# A nanobody against a RidA family protein

The nanobody covered a patch of a RidA family protein from *Cloacibacillus evryensis* where the end of a helix, its adjoining loop and several strands came together. This surface offered exposed backbone, nonpolar side chains and charges of both signs. Every structure and binding effect described here was a computational prediction, and none was measured.

Target sequence: MMKKVLNLSDWSGKTYSDVAYANGVAFISGQMSLDENNQPVRGTIEEETARALDNLKKVVEKLGAGLDDVLFTQVILLSNDDFPGFSSTYAKYFPNGYPARVATIAKEIYLGLRLELCAVVALDRSNEDKNV

Starting nanobody: EVQLVESGGGTVQPGGSLRLSCEVSGTGYEILAMGWDRQAPGKQRELVATINVYGRIRYADSVKGRFAISRDKDKNTVYLEMNNLKPEDTAVYYCDVISFFRGGVYFRESWGQGTQVTVSS

Here is the predicted structure of the unmutated complex.
Amino acid sequence: MMKKVLNLSDWSGKTYSDVAYANGVAFISGQMSLDENNQPVRGTIEEETARALDNLKKVVEKLGAGLDDVLFTQVILLSNDDFPGFSSTYAKYFPNGYPARVATIAKEIYLGLRLELCAVVALDRSNEDKNV
Amino acid sequence: EVQLVESGGGTVQPGGSLRLSCEVSGTGYEILAMGWDRQAPGKQRELVATINVYGRIRYADSVKGRFAISRDKDKNTVYLEMNNLKPEDTAVYYCDVISFFRGGVYFRESWGQGTQVTVSS
């Protein structure tokens, strides 16, 4: 089974891929509150959550899928105090059912941001097994 | 490496129709997803429509019901049928393909040169 990987941004110096894909499943690297030039946009937890999820949506749609195809998210926050604002904003992005999720509290997140979120996405909308 | 040949842009009046096409060629590649982006003057590039290797199709909200993406697998060609065109659809349209060489590890994103679509009275 061969893994395939994709980098959507500048490749120089990275030791990770933006997307890793095998067998109809894509693993999306951590999304954060970054603008179109990959610069941090700090704000309220609601603002950072929305931008991170908008960024996730863009990656997922480029692969021909949608947020309703997300199976799993892993969320890193800096404080339990941010969880309600994160949770209320996050809920707006999954109106047709929530992915499985892990949420953890960390001491620090890269670039001084308040949230990082990665996702696992099904690229095949049907779970029917055509060739079992 | 894949090669992209796009066609079908032009100038039409509001309410008109155009059909864009993008022929994808090369040896030893497989396509994960193909579709169309657009960039209007002074705006960021945006996704218009995609179709992936599993047949899943996505559209931007602004074009749903008016645009239709399709693929001819025998010719490795993606089409965008654009109906009921509006002035806000004026943009450069880019064919966008995500592919990988069979046996290789990396996907590549490839874009065409872009084709101008102008909707004006």

Residues are numbered sequentially along each chain, without an antibody numbering scheme. Each variant was made from the running best and compared with it.

## CDR2 and the target's exposed backbone

The first variant, Y54F, removed the hydroxyl from Tyr54 in the binder's CDR2. This tyrosine had hydrogen-bonded to the target's Tyr21 and Gly24 backbone while resting against Gly24, Leu123 and Asp124. Computed binding was essentially unchanged, and the starting design was kept. Phe54 lay against the same residues without the hydrogen bonds, suggesting that the hydroxyl was dispensable. The binder's Arg56 and Arg58 also lost their salt bridges to target Asp68.

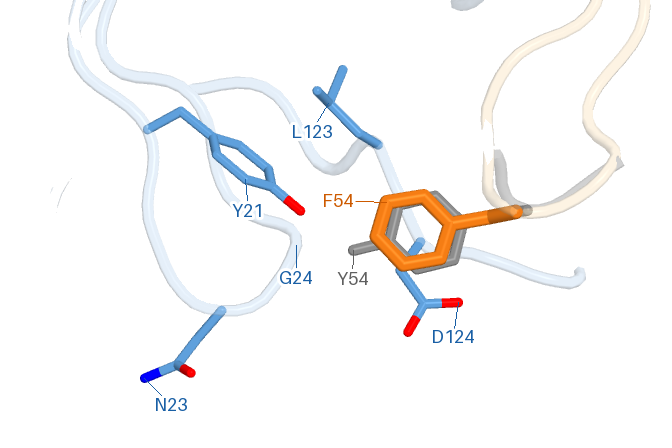
Y54F, with the old side chain in gray, the new in orange, and target residues including Tyr21, Gly24 and Leu123 in blue. Each close-up shows one of several predicted models, with close polar atoms joined by dashes; the description keeps to bonds found in a majority of the models.

R58Y/V105T replaced the binder's Arg58, which touched target Ala65 and Gly66 and paired with Asp68, and CDR3's Val105, whose backbone bonded to that of target Val5. The variant ranked about level and was set aside. Tyr58 packed against and hydrogen-bonded to target Glu61, while Thr105 kept the backbone bond and touched target Met2. The new contacts may simply have offset the old.

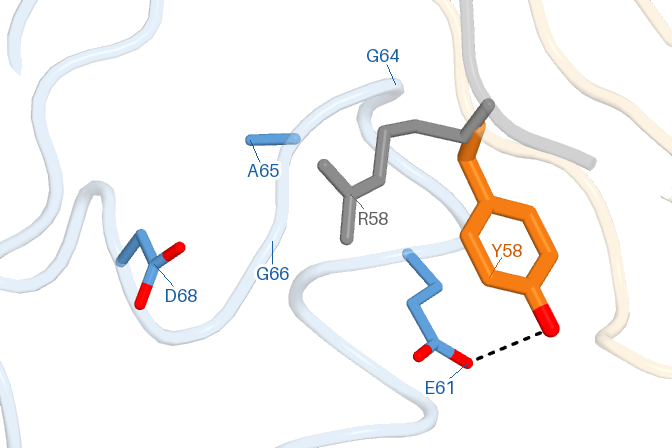
R58Y beside target Glu61, Ala65, Gly66 and Asp68.

N52Q/D96S lengthened CDR2's Asn52, which hydrogen-bonded to the backbone of target Leu123, and removed the charge of CDR3's Asp96, the salt-bridge partner of target Lys62. Computed binding went down sharply. No reliable bound arrangement emerged, so the loss could not be traced to either edit.

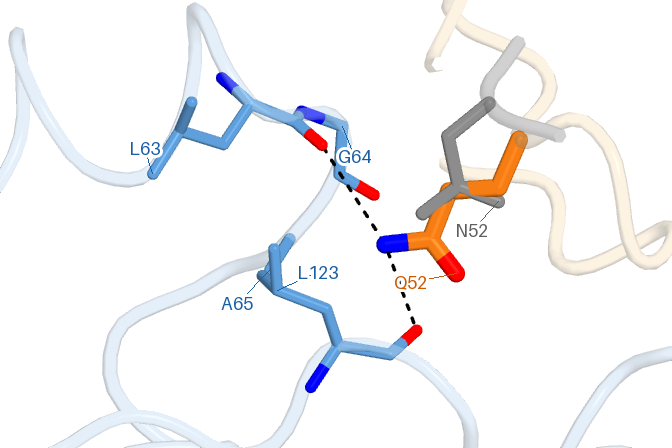
N52Q near target Leu63, Gly64, Ala65 and Leu123.

N52Y changed the binder's Asn52 alone, putting an aromatic ring in place of the amide that reached the target's Leu123 backbone. It ranked far worse, and the nanobody's placement became uncertain. The site probably needed a short polar group, since a hydrogen bond to backbone leaves little freedom in distance or angle.

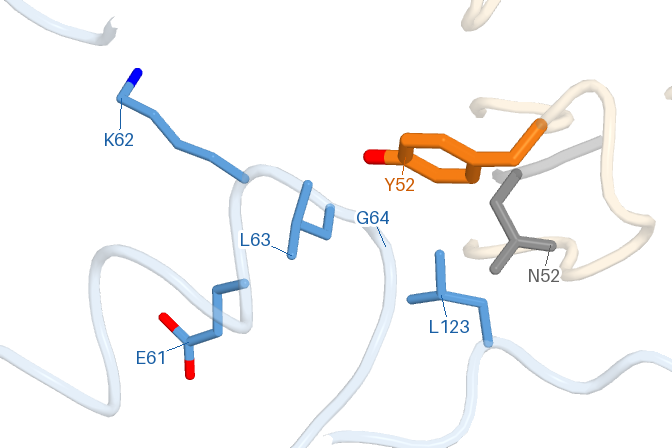
N52Y with target Glu61, Lys62, Leu63 and Leu123.

A33S/R58F added a hydroxyl to CDR1's Ala33, which rested on target Leu63, and replaced the binder's Arg58 beside target Ala65, Gly66 and Asp68. The pair was predicted to be harmless but was not carried forward. Ser33 kept its Leu63 contact and bonded to the target's Lys62 backbone, while Phe58 lay against target Glu61 and Gly66. Target Asp68 again lost its salt bridges to CDR2, which suggested that they contributed little.

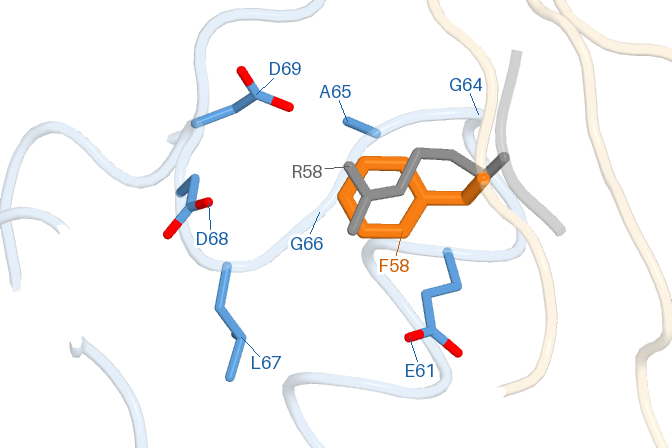
R58F alongside target Glu61, Gly66 and Asp68.

## The patch around target Tyr21 and Leu123

Y54R placed a flexible, positive side chain where the binder's Tyr54 had met target Tyr21, Gly24, Leu123 and Asp124. Computed binding went down. The complex was too uncertain for contacts to be read, but any attraction to the target's Asp124 apparently failed to make up for the ring.

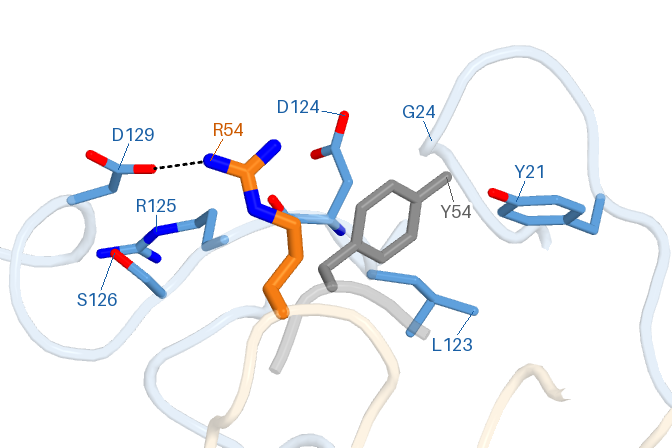
Y54R among target Tyr21, Gly24, Leu123 and Asp124.

With Y54L, the same binder tyrosine gave way to a branched hydrocarbon at the target's Gly24 and Leu123. This variant ranked far worse and yielded no dependable structure. Because phenylalanine had been tolerated, the patch seemed to require a flat aromatic face as well as nonpolar character.

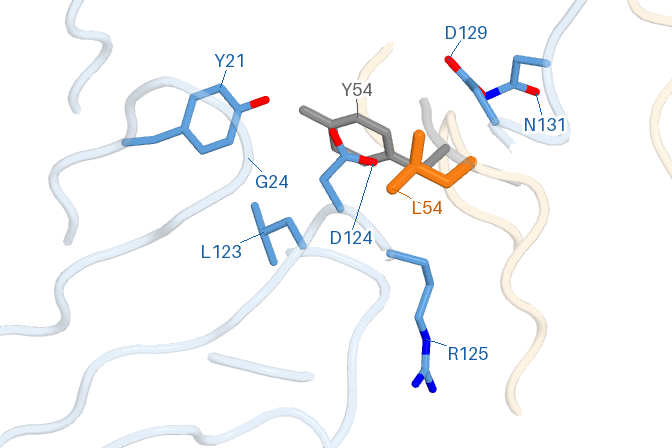
Y54L near target Tyr21, Gly24, Leu123 and Asp124.

Y54G/G103V removed the binder's ring from that patch and enlarged CDR3's Gly103, which only grazed target Met2 and Lys4. The combination was predicted to be harmful, and its binding geometry was unresolved. Loss of the ring would fit the earlier results, although valine might also have strained the CDR3 loop.

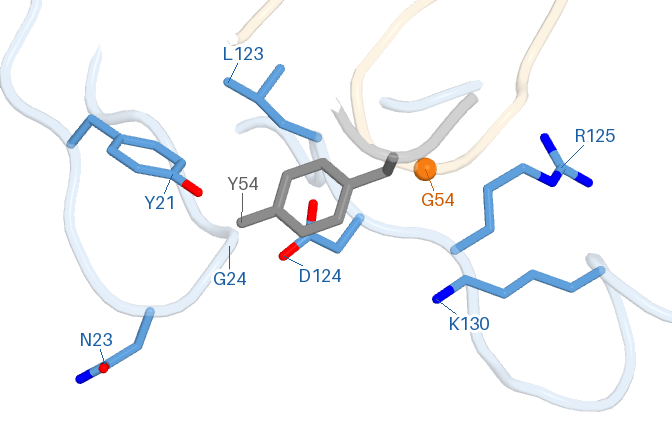
Y54G with target Tyr21, Gly24, Leu123 and Asp124.

## The helix end and neighboring loops

R56K/R58Y replaced both CDR2 arginines. Arg56 had paired with target Asp68 and Asp69, and Arg58 had met target Ala65, Gly66 and Asp68. Computed binding went up, making this the running best. Lys56 packed against target Ala65 and Asp69 and kept the Asp69 salt bridge. Tyr58 hydrogen-bonded to target Glu61 and covered both it and Gly64, which the binder's Thr50 now touched too. A closer fit around the helix end was a plausible cause, though neither edit was tested alone.

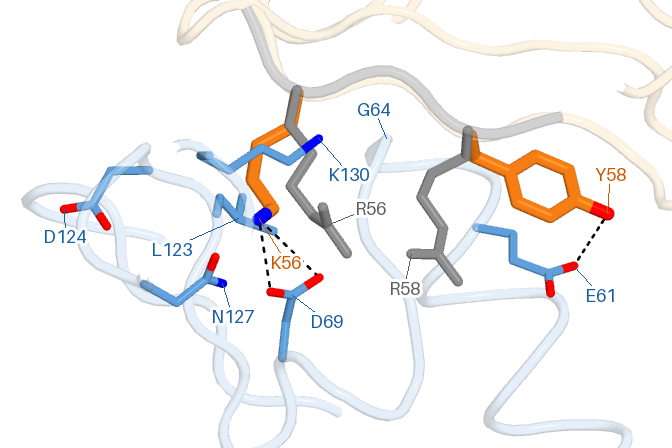
R56K/R58Y beside target Glu61, Gly64 and Asp69.

Y54T/G55R altered adjacent CDR2 residues. Tyr54 still occupied the target's Tyr21 and Leu123 patch, and the backbones of Tyr54 and Gly55 now hydrogen-bonded to target Arg125. The variant ranked far worse, with no trustworthy placement. Losing the ring may have been enough, but a new arginine near the target's Arg125 could have added crowding or repulsion.

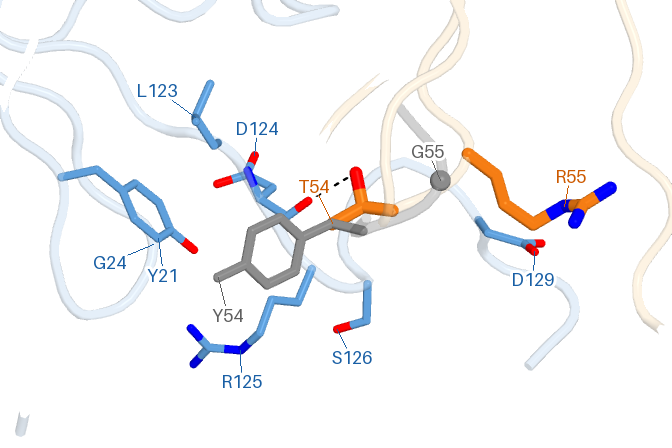
Y54T/G55R near target Tyr21, Leu123, Asp124 and Arg125.

I57T/R102V changed CDR2's Ile57, which brushed target Gly64, and CDR3's Arg102, which had no consistent partner. Computed binding held steady, and the edits were not retained. Thr57 remained at the margin of Gly64 and Val102 made no lasting contact, so both positions probably lay outside the working interface.

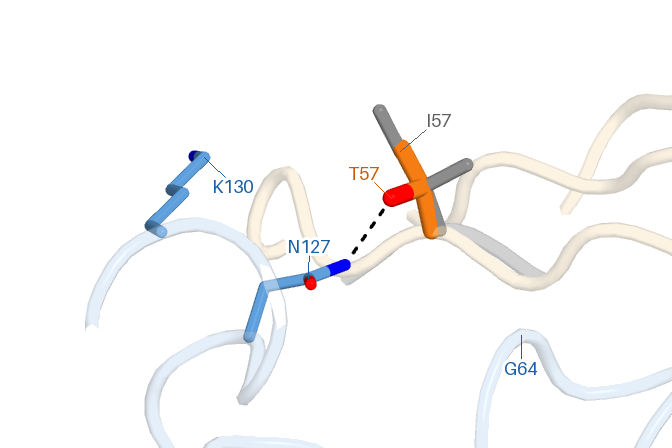
I57T with target Gly64, Asn127 and Lys130.

T50S/Y58M trimmed the binder's Thr50, which bonded to the backbone of target Glu61, and replaced Tyr58, another partner of that glutamate. Both had also touched target Gly64. The pair was predicted to be harmful. Ser50 preserved the backbone bond, but Met58 shifted to target Ala65 and Gly66, and neither covered Gly64. Looser packing at the helix end, together with the lost tyrosine hydrogen bond, could explain the decline.

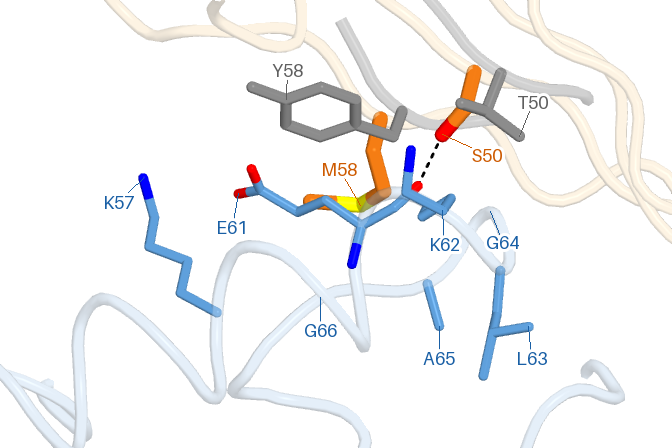
T50S/Y58M alongside target Glu61, Gly64, Ala65 and Gly66.

## CDR3 and the target's Lys4 and Lys62

Y54F/F100S removed the hydroxyl that linked the binder's Tyr54 to target Tyr21 and Gly24, and shrank CDR3's Phe100, which leaned on target Lys4. It ranked better and became the running best. Phe54 kept the ring's packing, while Ser100 both touched and hydrogen-bonded to Lys4. The binder's Glu30 gained a salt bridge to that lysine, its Lys56 traded packing on target Asp69 for Arg125, and its Phe107 stopped packing on target Val5. Since Y54F alone had been neutral, a more polar setting for Lys4 was the likelier cause, although that earlier test used a different background.

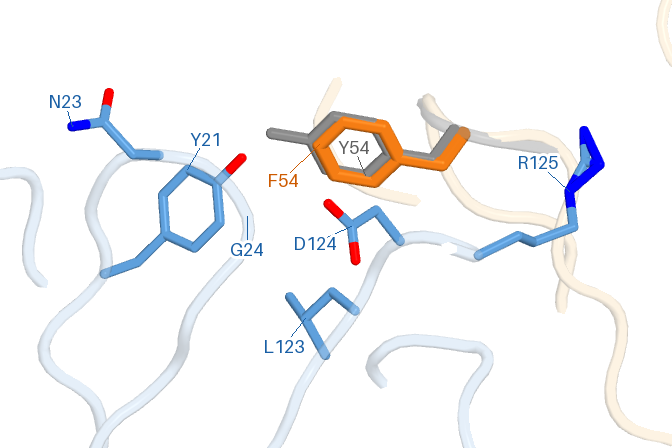
Y54F among target Tyr21, Gly24, Leu123 and Arg125.

Y58K/F107W exchanged the binder's Tyr58, on target Glu61 and Gly64, and enlarged CDR3's Phe107, which lay against target Lys4, Leu6 and Tyr21. Computed binding went down. Lys58 formed a salt bridge with Glu61 but left Gly64. Trp107 kept the backbone bond to target Val5 and packed against it but lost Tyr21, and the binder's Ser100 no longer packed on Lys4. Either new side chain may have fitted less well than the ring it replaced.

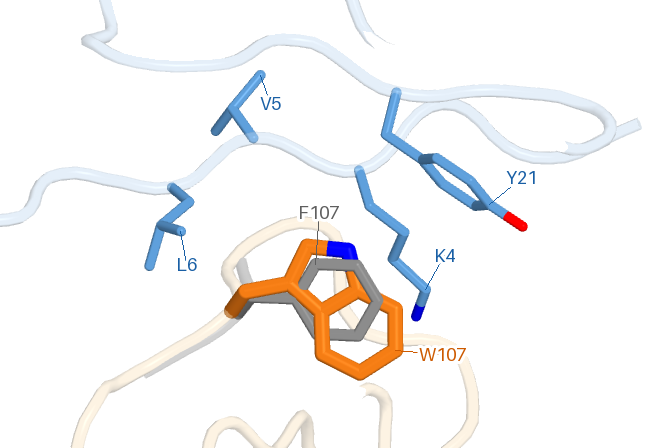
F107W beside target Lys4, Val5, Leu6 and Tyr21.

L32R/D96R put arginines at CDR1's Leu32, which touched target Tyr21, and CDR3's Asp96, which paired with target Lys62. The edits were predicted to be very harmful. Arg32 still reached Tyr21, but Arg96 scarcely met Lys62, and the binder's Ser100 lost its hold on target Lys4. New packing elsewhere did not compensate. Added positive charge near these target lysines was a likely cause.

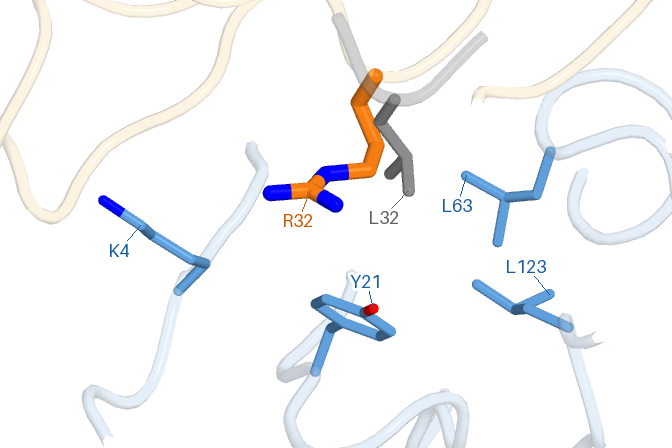
L32R near target Lys4, Tyr21, Leu63 and Leu123.

G104S gave a small side chain to CDR3's Gly104, whose backbone hydrogen-bonded to target Lys4. Computed binding went up, and the edit joined the running best. The contacts did not explain the gain: Ser104 made the same bond, while the binder's Lys56 lost packing against target Leu123 and Arg125. Serine, being less flexible than glycine, may have steadied the loop.

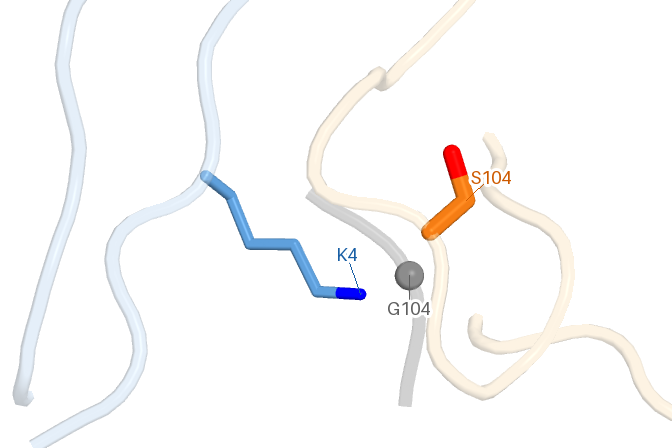
G104S with target Lys4.

K56L/D96W replaced charged binder residues with largely nonpolar ones. Lys56 had touched target Ala65 and formed a salt bridge with Asp69, while Asp96 had paired with target Lys62. The variant ranked better, and both edits were kept. Leu56 nestled against target Ala65, Leu123 and Arg125, Trp96 lay against Lys62, and the binder's Thr50 gained packing on target Lys62 and Leu63. Burying nonpolar surface, perhaps including the lysine's hydrocarbon stem, seemed to outweigh the lost salt bridges, though each edit's share was unknown.

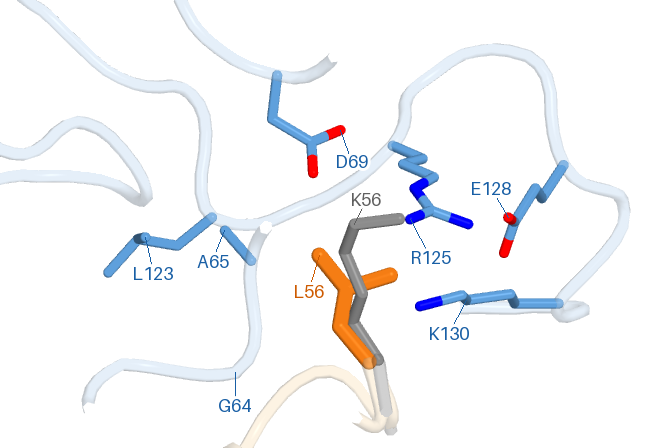
K56L among target Ala65, Asp69, Leu123 and Arg125.

## The interface as a whole

That variant was the overall best. It carried Y54F/R56L/R58Y/D96W/F100S/G104S, ranked far better than the starting design, and had a confidently predicted interface.

Final nanobody: EVQLVESGGGTVQPGGSLRLSCEVSGTGYEILAMGWDRQAPGKQRELVATINVFGLIYYADSVKGRFAISRDKDKNTVYLEMNNLKPEDTAVYYCWVISSFRGSVYFRESWGQGTQVTVSS

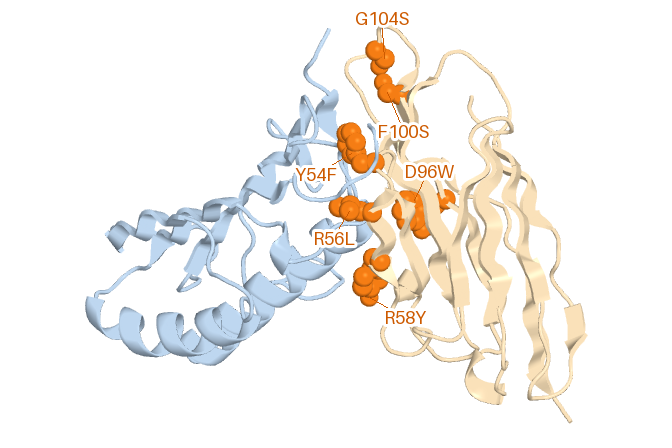
The final complex, with the target in pale blue, the binder in pale orange and side chains that differ from the start as orange spheres.

In the binder's CDR2, the predictions favored a compact asparagine at 52 for bonding to target backbone, and phenylalanine or tyrosine at 54 against target Tyr21 and Leu123. Paired edits supported Thr50 and Tyr58 over the target's Glu61 and Gly64, along with nonpolar packing from the binder's Leu56 and Trp96.

Around target Lys4, they favored small polar serines at binder positions 100 and 104, with Glu30 supplying a countercharge as the binder's Glu109 did for target Lys62. CDR3's Val105 and Phe107 paired with the backbone of target Val5, and its Tyr106 covered target Val5 and Trp11.

The changes to avoid in the binder were a larger residue at 52, a nonaromatic one at 54 and, on evidence from pairs, arginines at 32 and 96 or loss of the ring at 58. Overall, the predictions favored close packing and well-placed hydrogen bonds over preserving every salt bridge.